# Side-chain changes in a minibinder against a Poribacteria GIY-YIG domain

The starting design was an 87-residue minibinder set against a GIY-YIG domain-containing protein from a Poribacteria bacterium. All structures and binding changes described here were model predictions rather than experimental observations.

Target sequence: MSKIEDFAFYGVTGHQYIFQVYPIGTEFKDIGGVYIFSRREINSQGSGTHNLLYIGQSISFPRRLTRLHDKWNSVFRNGGNCVCVYSDLNDGNRNKIEEDLIRKYQPPLNKRFE

Starting binder sequence: MKKDDDEPLTPEEILEPLKYMAALKKGVKPKIEKYEDKGSLKIEVTVTDKSNVSFVKIFLNALKDNYISAKIEEDKKGTKFFLYFEN

Predicted starting complex, target first:
Amino acid sequence: MSKIEDFAFYGVTGHQYIFQVYPIGTEFKDIGGVYIFSRREINSQGSGTHNLLYIGQSISFPRRLTRLHDKWNSVFRNGGNCVCVYSDLNDGNRNKIEEDLIRKYQPPLNKRFE
Amino acid sequence: MKKDDDEPLTPEEILEPLKYMAALKKGVKPKIEKYEDKGSLKIEVTVTDKSNVSFVKIFLNALKDNYISAKIEEDKKGTKFFLYFEN
């Protein structure tokens, strides 16, 4: 599956994270990191914009990013069309990045468990 | 809502991301239409560029819990996928 773009997301700490953006359903290599399900739209200038629907992390994207994901249908129902990924092999880093982004963007599908 | 997590997507809810995916690929044209007189719906995806057949199969499989059945027809014009839903 072809990458759509690279996109910068910023956490509440101000740290910049460059994510690789793909269509939902993309098959990934067995790598892990932080992922974002988003609704991507093209604005009037031809640039992509993202509404972040869900943020998570996994040691394995191909095992996690499947139709068995507990938010799979909810993402589509909220207009999700992309999965954005940021590879990171360190468990502590993935958790920190995930938390930094969740606090910044407060995606609607992350709030359902509070 | 928890109801959203437990319910299958409607054909209309599938059509939106499918149209988005189709816009990224050449020769992929989805549409929704009625079939049979009870108002049942189906989605048809016409693929005229053979290089995109595998991609469409993978994408539709990602949504397979949301349709009753699928059918594939191939001819010299291309490949058509049909997804059938409950009335």

The binder's first helix and following loop lay along the target helix bearing W72, N73, S74, F76 and R77. Its second helix ran from target R77 and F76 toward R40, N81, C82, I4 and P23. Its third crossed from target M1, I24 and E27 to W72, N73, F76 and R67.

Each step altered the working design, meaning the best so far, and was compared with it. Only improvements were carried forward, and all changes were to binder residues.

## 1. Positions 4 and 64

D4->K + K64->P caused a large predicted loss of affinity, leaving no reliable binding mode. In the first helix, the backbone of D4 had hydrogen-bonded to target R77; in the third, K64 had rested against target R67 despite their shared positive charge. The individual contributions could not be separated here.

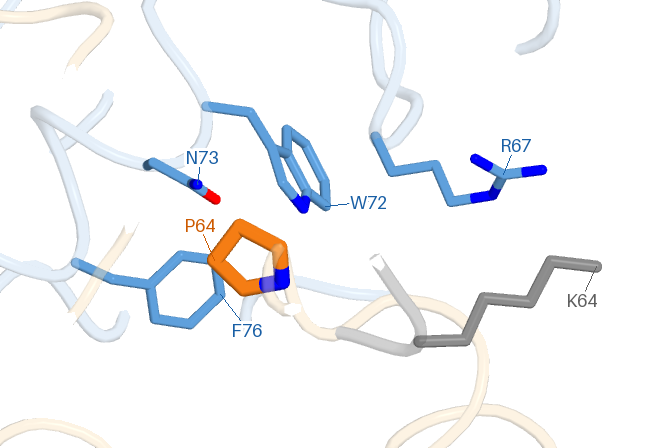
K64->P overlaid on the earlier pose near target R67, W72, N73 and F76, with the old side chain gray, the new one orange and target residues blue. These views use one predicted model apiece and draw its polar contacts as dashes; the text counts only contacts that most of the models share.

## 2. Positions 36, 64 and 65

With E36->K + K64->P + D65->A, predicted affinity fell. Loop position 36 made no lasting target contact either way. P64 lay against target W72, N73 and F76 instead of R67, while A65 gave up the aspartate's salt bridge to R67. New hydrogen bonds formed elsewhere, but others vanished, as did the bridge from binder D5 to target K71. The rearrangement apparently cost more than it returned.

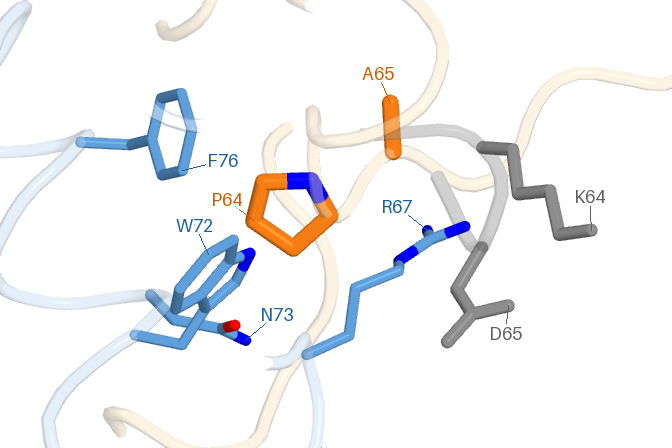
K64->P + D65->A near target R67, W72, N73 and F76, with the old binder overlaid on the new pose.

## 3. Positions 5 and 9

D5->E + L9->Y was expected to reduce affinity sharply, and the binder's placement became uncertain. D5 had formed a salt bridge with target K71 and a hydrogen bond with S74. L9, in the loop, had nestled against target N73, F76 and R77, where tyrosine may have been too bulky, although the pair did not establish this.

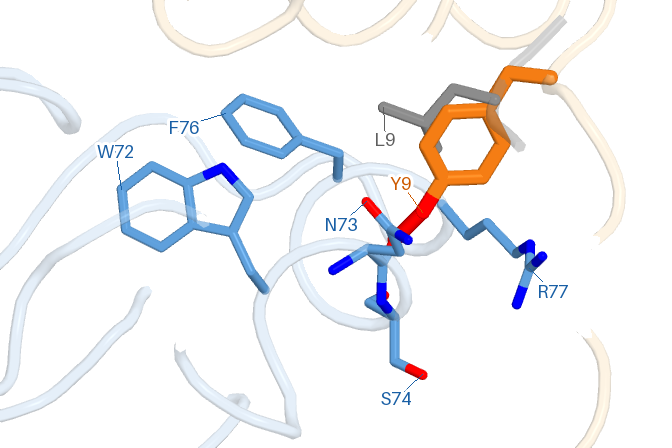
L9->Y beside target N73, F76 and R77.

## 4. Positions 8 and 63

P8->S + L63->S underperformed severely in silico, yielding no dependable complex. The backbone of P8 had hydrogen-bonded to target R77, and third-helix L63 had covered F76. Serine offers neither proline's rigidity nor leucine's nonpolar surface, so either change could have been responsible.

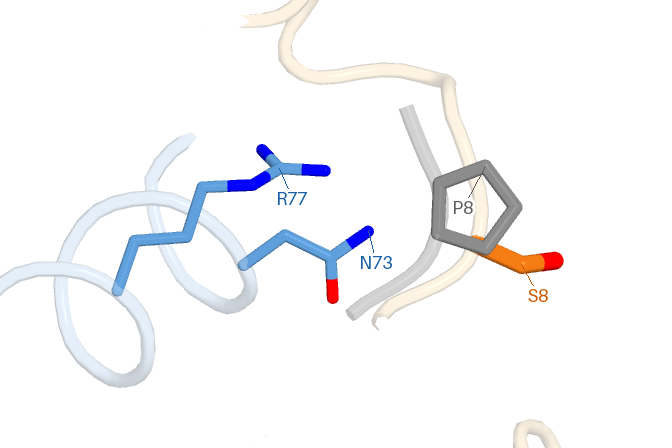
P8->S beside target N73 and R77.

## 5. Positions 7, 13 and 65

Predicted affinity dropped steeply with E7->Y + E13->W + D65->W, and no pose could be trusted. E7 had made backbone hydrogen bonds to target N73 and R77, while E13 and D65 had formed salt bridges with R77 and R67, respectively. Exchanging these acids for large aromatics plausibly spoiled the charge match with the arginines.

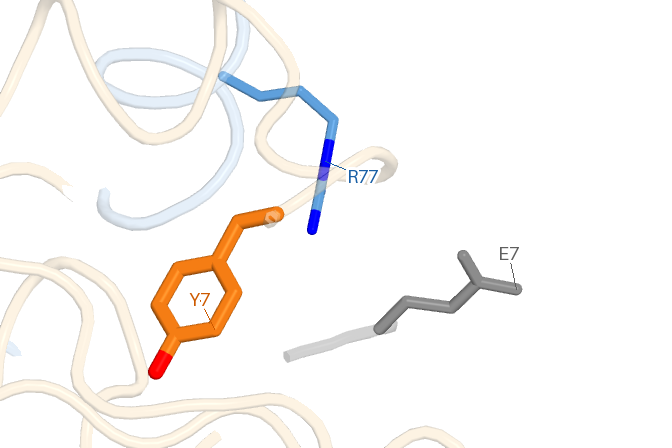
E7->Y overlaid on the earlier pose near target R77.

## 6. Position 64

K64->P alone produced a large predicted loss, with no settled binding mode. Replacing lysine removed a like charge beside target R67, but also its packing there, and proline tends to distort helices. Such distortion could have contributed to all three losses involving P64, though the contacts did not explain why step 2 was milder.

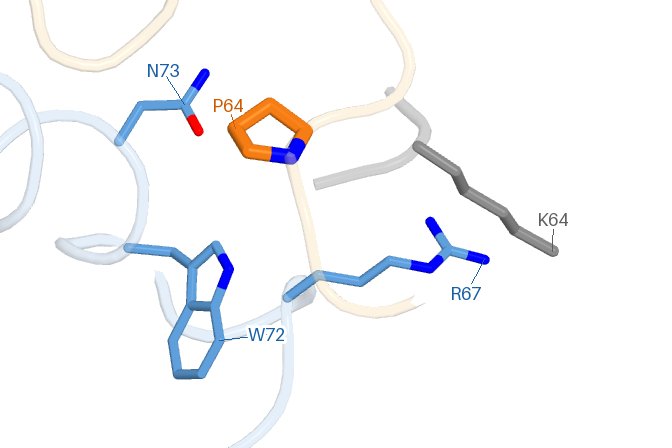
K64->P overlaid on the earlier pose near target R67, W72 and N73.

## 7. Position 4

D4->K alone greatly decreased predicted affinity and left the complex ill-defined. Since D4 had bonded to target R77 through its backbone, the likelier problem was the positive charge introduced near that arginine. Each change from step 1 was thus damaging by itself in the model.

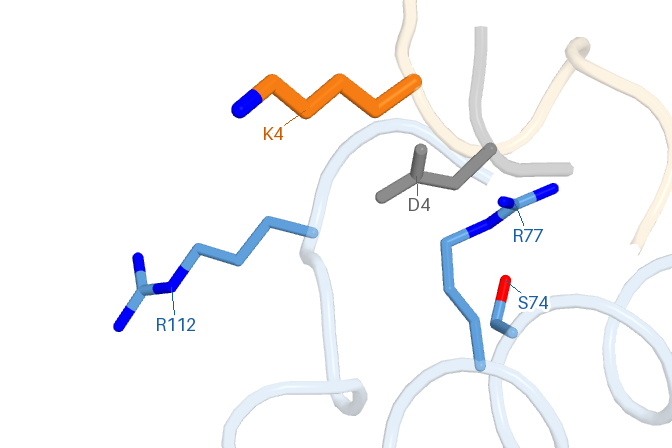
D4->K near target S74, R77 and R112.

## 8. Position 9

L9->E was expected to reduce affinity greatly, and the model found no convincing placement. Glutamate might have paired with target R77, but leucine had also lain against N73 and the F76 ring. This spot appeared to need nonpolar packing more than an opposite charge.

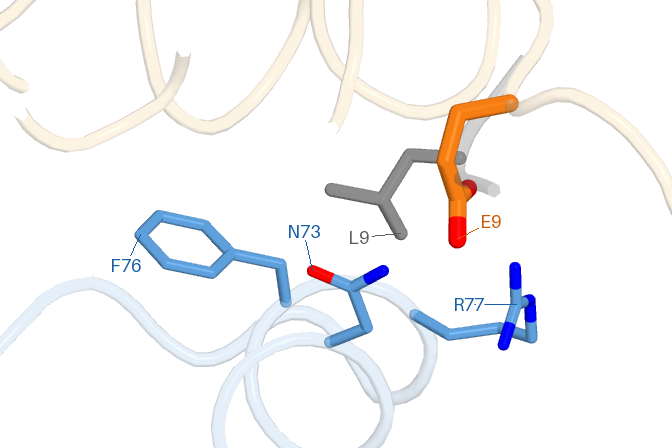
L9->E overlaid on the earlier pose near target N73, F76 and R77.

## 9. Position 9

L9->N likewise brought a large predicted loss and no credible pose. Asparagine is uncharged and near leucine in size, so charge alone could not account for both results. The loss of leucine's hydrophobic fit against target N73, F76 and R77 was the simpler interpretation.

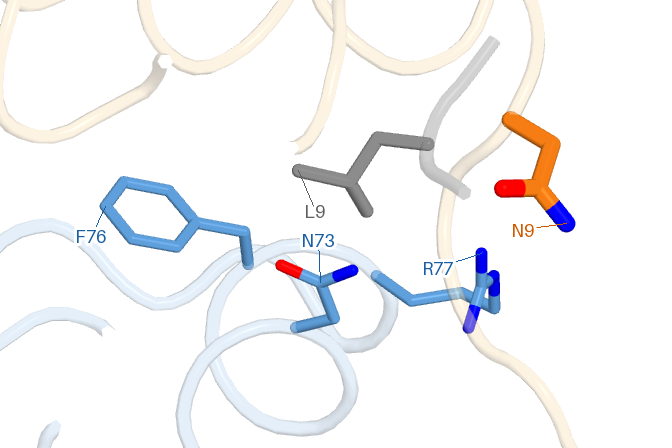
L9->N overlaid on the earlier pose near target N73, F76 and R77.

## 10. Position 13

E13->D left predicted affinity essentially unchanged. The shorter acid in the second helix kept both the packing and the salt bridge with target R77, suggesting that charge mattered more than length. Binder P17 gained contact with target G79, while binder N66 lost its hydrogen bond to N73. E13 was retained.

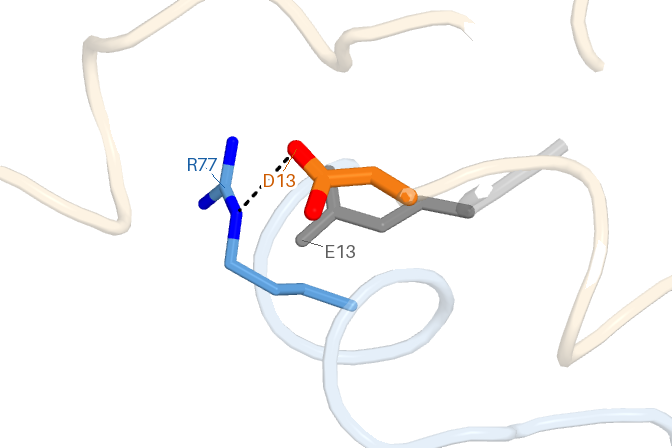
E13->D beside target R77.

## 11. Positions 5, 17 and 61

D5->E + P17->A + N61->G made little difference to predicted affinity. E5 kept the hydrogen bond to target S74 but lost the K71 salt bridge, A17 still touched F76, and G61 shed only a marginal contact with R67. Backbone bonds from binder D4 and A62 also disappeared. Tolerance of E5 here pointed toward Y9 as the problem in step 3. The starting sequence remained the working design.

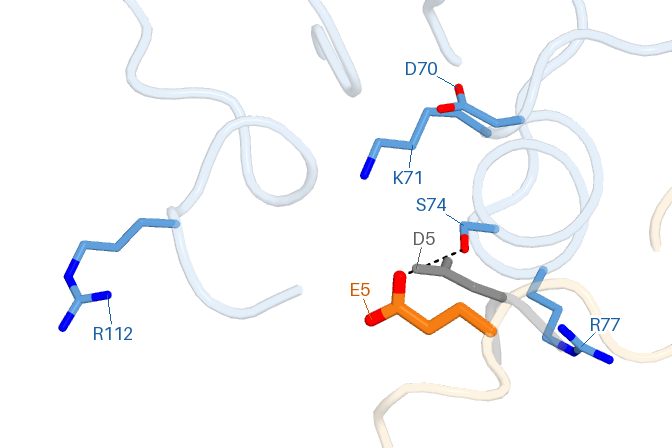
D5->E near target K71, S74 and R77.

## 12. Positions 20 and 58

Y20->N + I58->N increased predicted affinity and became the working design. Second-helix Y20 had hydrogen-bonded to target R40 and leaned on N81 and C82. N20 instead bonded to the backbone of G79 and, through its own backbone, to N81, against which it also packed. Third-helix position 58 exchanged packing on target E27 for glancing contact with M1 and G25. A compact amide seemed suited to the target backbone near position 20, but neither change was tested alone.

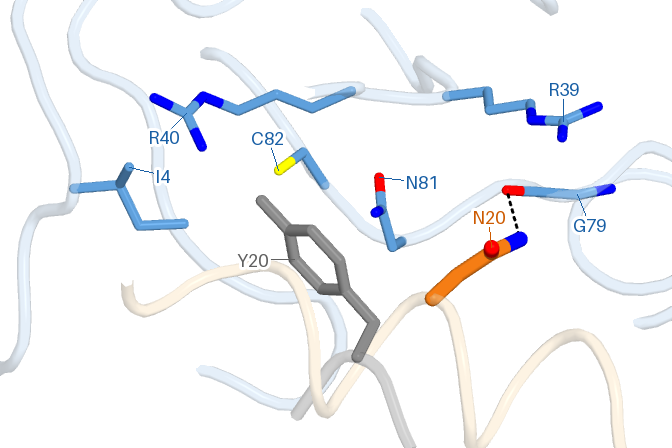
Y20->N among target R40, G79, N81 and C82.

## 13. Position 55

Predicted affinity rose with F55->M, which was carried forward. In the working design, this third-helix phenylalanine lay against target P23, and methionine kept that contact while binder N58 settled onto G25. A flexible nonpolar side chain may have let the helix seat more closely than the rigid ring allowed.

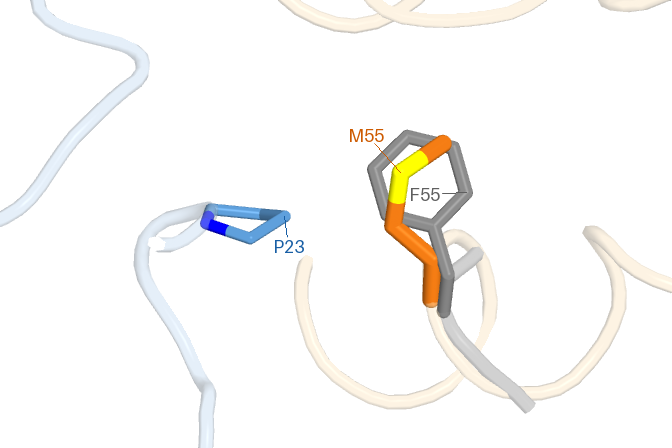
F55->M beside target P23.

## 14. Positions 58 and 66

N58->I + N66->E underperformed the working design in silico. The restored isoleucine still contacted target G25, but E66 lost the asparagine's hydrogen bond to N73. Binder A62 shifted its packing from target W72 to I24, hinting at a displaced third helix. Because the N73 bond had vanished harmlessly in step 10, its loss was an incomplete explanation.

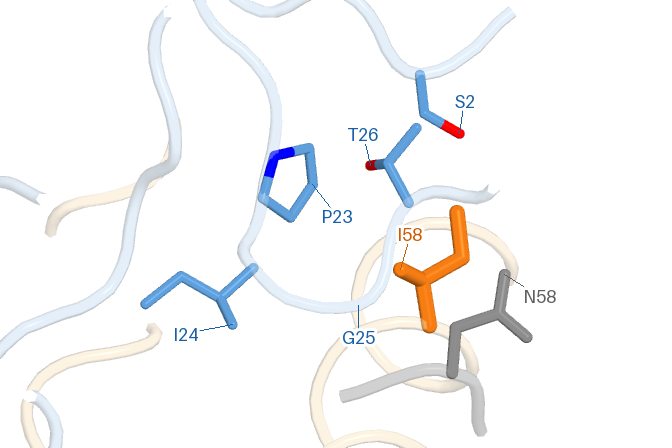
N58->I near target P23, I24 and G25.

## 15. Positions 16 and 59

E16->D + F59->L led to a large predicted loss. Neither acid at position 16 engaged the target consistently. Third-helix F59 had spanned target I24, F76 and N81, whereas leucine reached only F76. Contact with target P23 also passed from binder L24 to M21. The smaller side chain at 59 was the likelier cause, though it was not isolated.

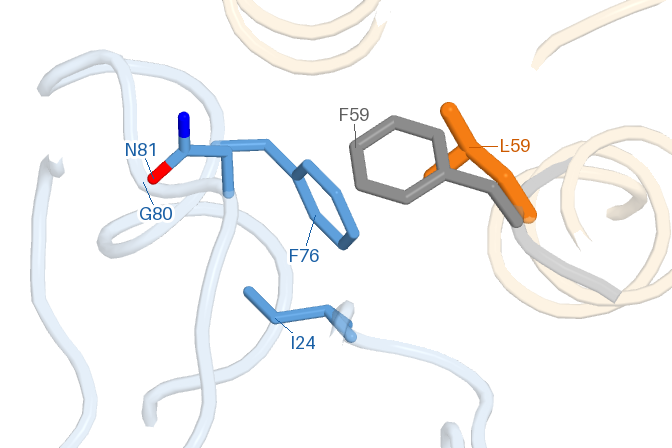
F59->L among target I24, F76 and N81.

## 16. Position 55

M55->D was expected to reduce affinity substantially. Aspartate gained a hydrogen bond to target S2 but abandoned P23, and binder L24 lost its own contact with that proline. The polar bond apparently could not replace the nonpolar cover that phenylalanine and methionine had both supplied.

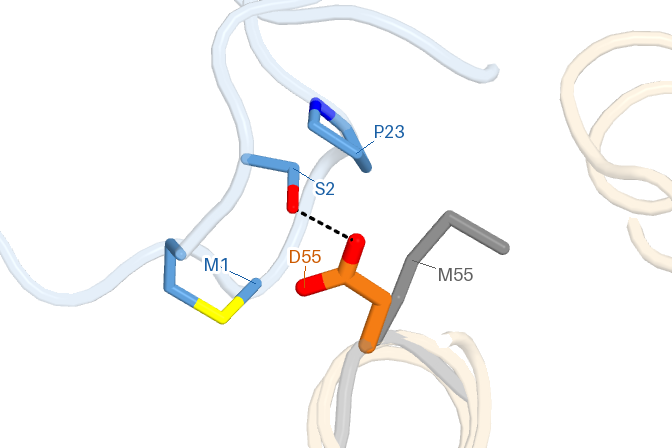
M55->D near target M1, S2 and P23.

## 17. Positions 7 and 9

Predicted affinity fell heavily with E7->L + L9->P, and the binding mode was unresolved. E7 had made a backbone hydrogen bond to target R77, and L9 had fitted against N73, F76 and R77. Proline could have both reshaped the loop and lost leucine's fit, consistent with the other replacements at 9, although L7 may have contributed.

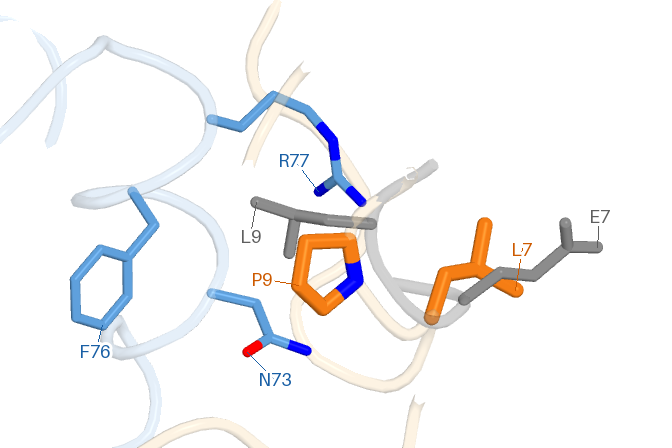
E7->L + L9->P overlaid on the earlier pose near target N73, F76 and R77.

## 18. Positions 4, 7 and 23

D4->S + E7->D + A23->E gave a predicted gain and was adopted. S4 recovered the backbone hydrogen bond to target R77 that D4 no longer made, and D7 bonded through its backbone to N73 as well as R77. Second-helix E23 only brushed target E41 and I42, while binder E16 gained contact with G79. Shorter side chains may have helped the binder's N-terminal segment settle, but no single change could be credited.

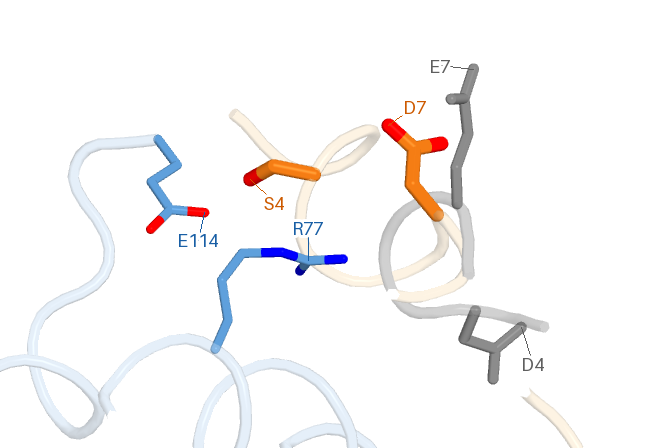
D4->S + E7->D near target R77 and E114.

## The final design and the target's preferences

The best design carried D4->S + E7->D + Y20->N + A23->E + F55->M + I58->N. It greatly outperformed the start in silico, with a confidently modelled interface.

Final binder sequence: MKKSDDDPLTPEEILEPLKNMAELKKGVKPKIEKYEDKGSLKIEVTVTDKSNVSMVKNFLNALKDNYISAKIEEDKKGTKFFLYFEN

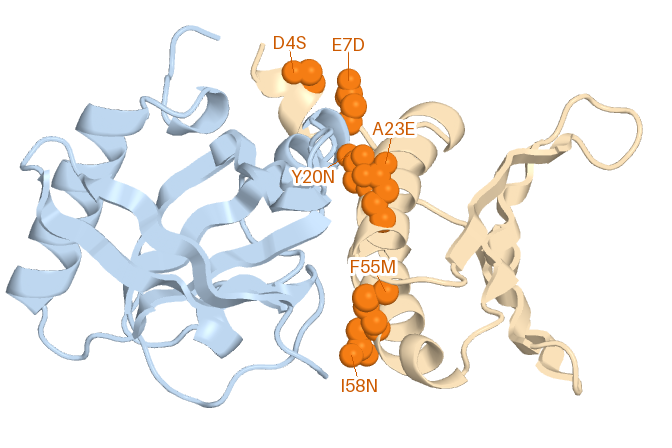
The final complex, with the target pale blue, the binder pale orange and the side chains differing from the start as orange spheres.

The predictions favored an interface centered on target F76 and R77. Binder position 9 called for leucine, while F59 and L63 covered F76 from the third helix, although these two were altered only alongside other changes. Either acid at binder position 13 served to pair with R77, and D65 paired with R67. At target P23, the model preferred a flexible nonpolar residue at binder position 55, supported by L24. Short polar side chains at binder positions 4, 7, 20 and 58 were favored in combination, with the first three making hydrogen bonds involving backbone atoms.

The predictions argued against lysine at binder position 4, proline at 64, aspartate at 55 and polar replacements at 9. With less certainty, they also disfavored tyrosine or proline at 9, smaller residues at 59 and 63, and aromatics in place of the acids facing the target's arginines.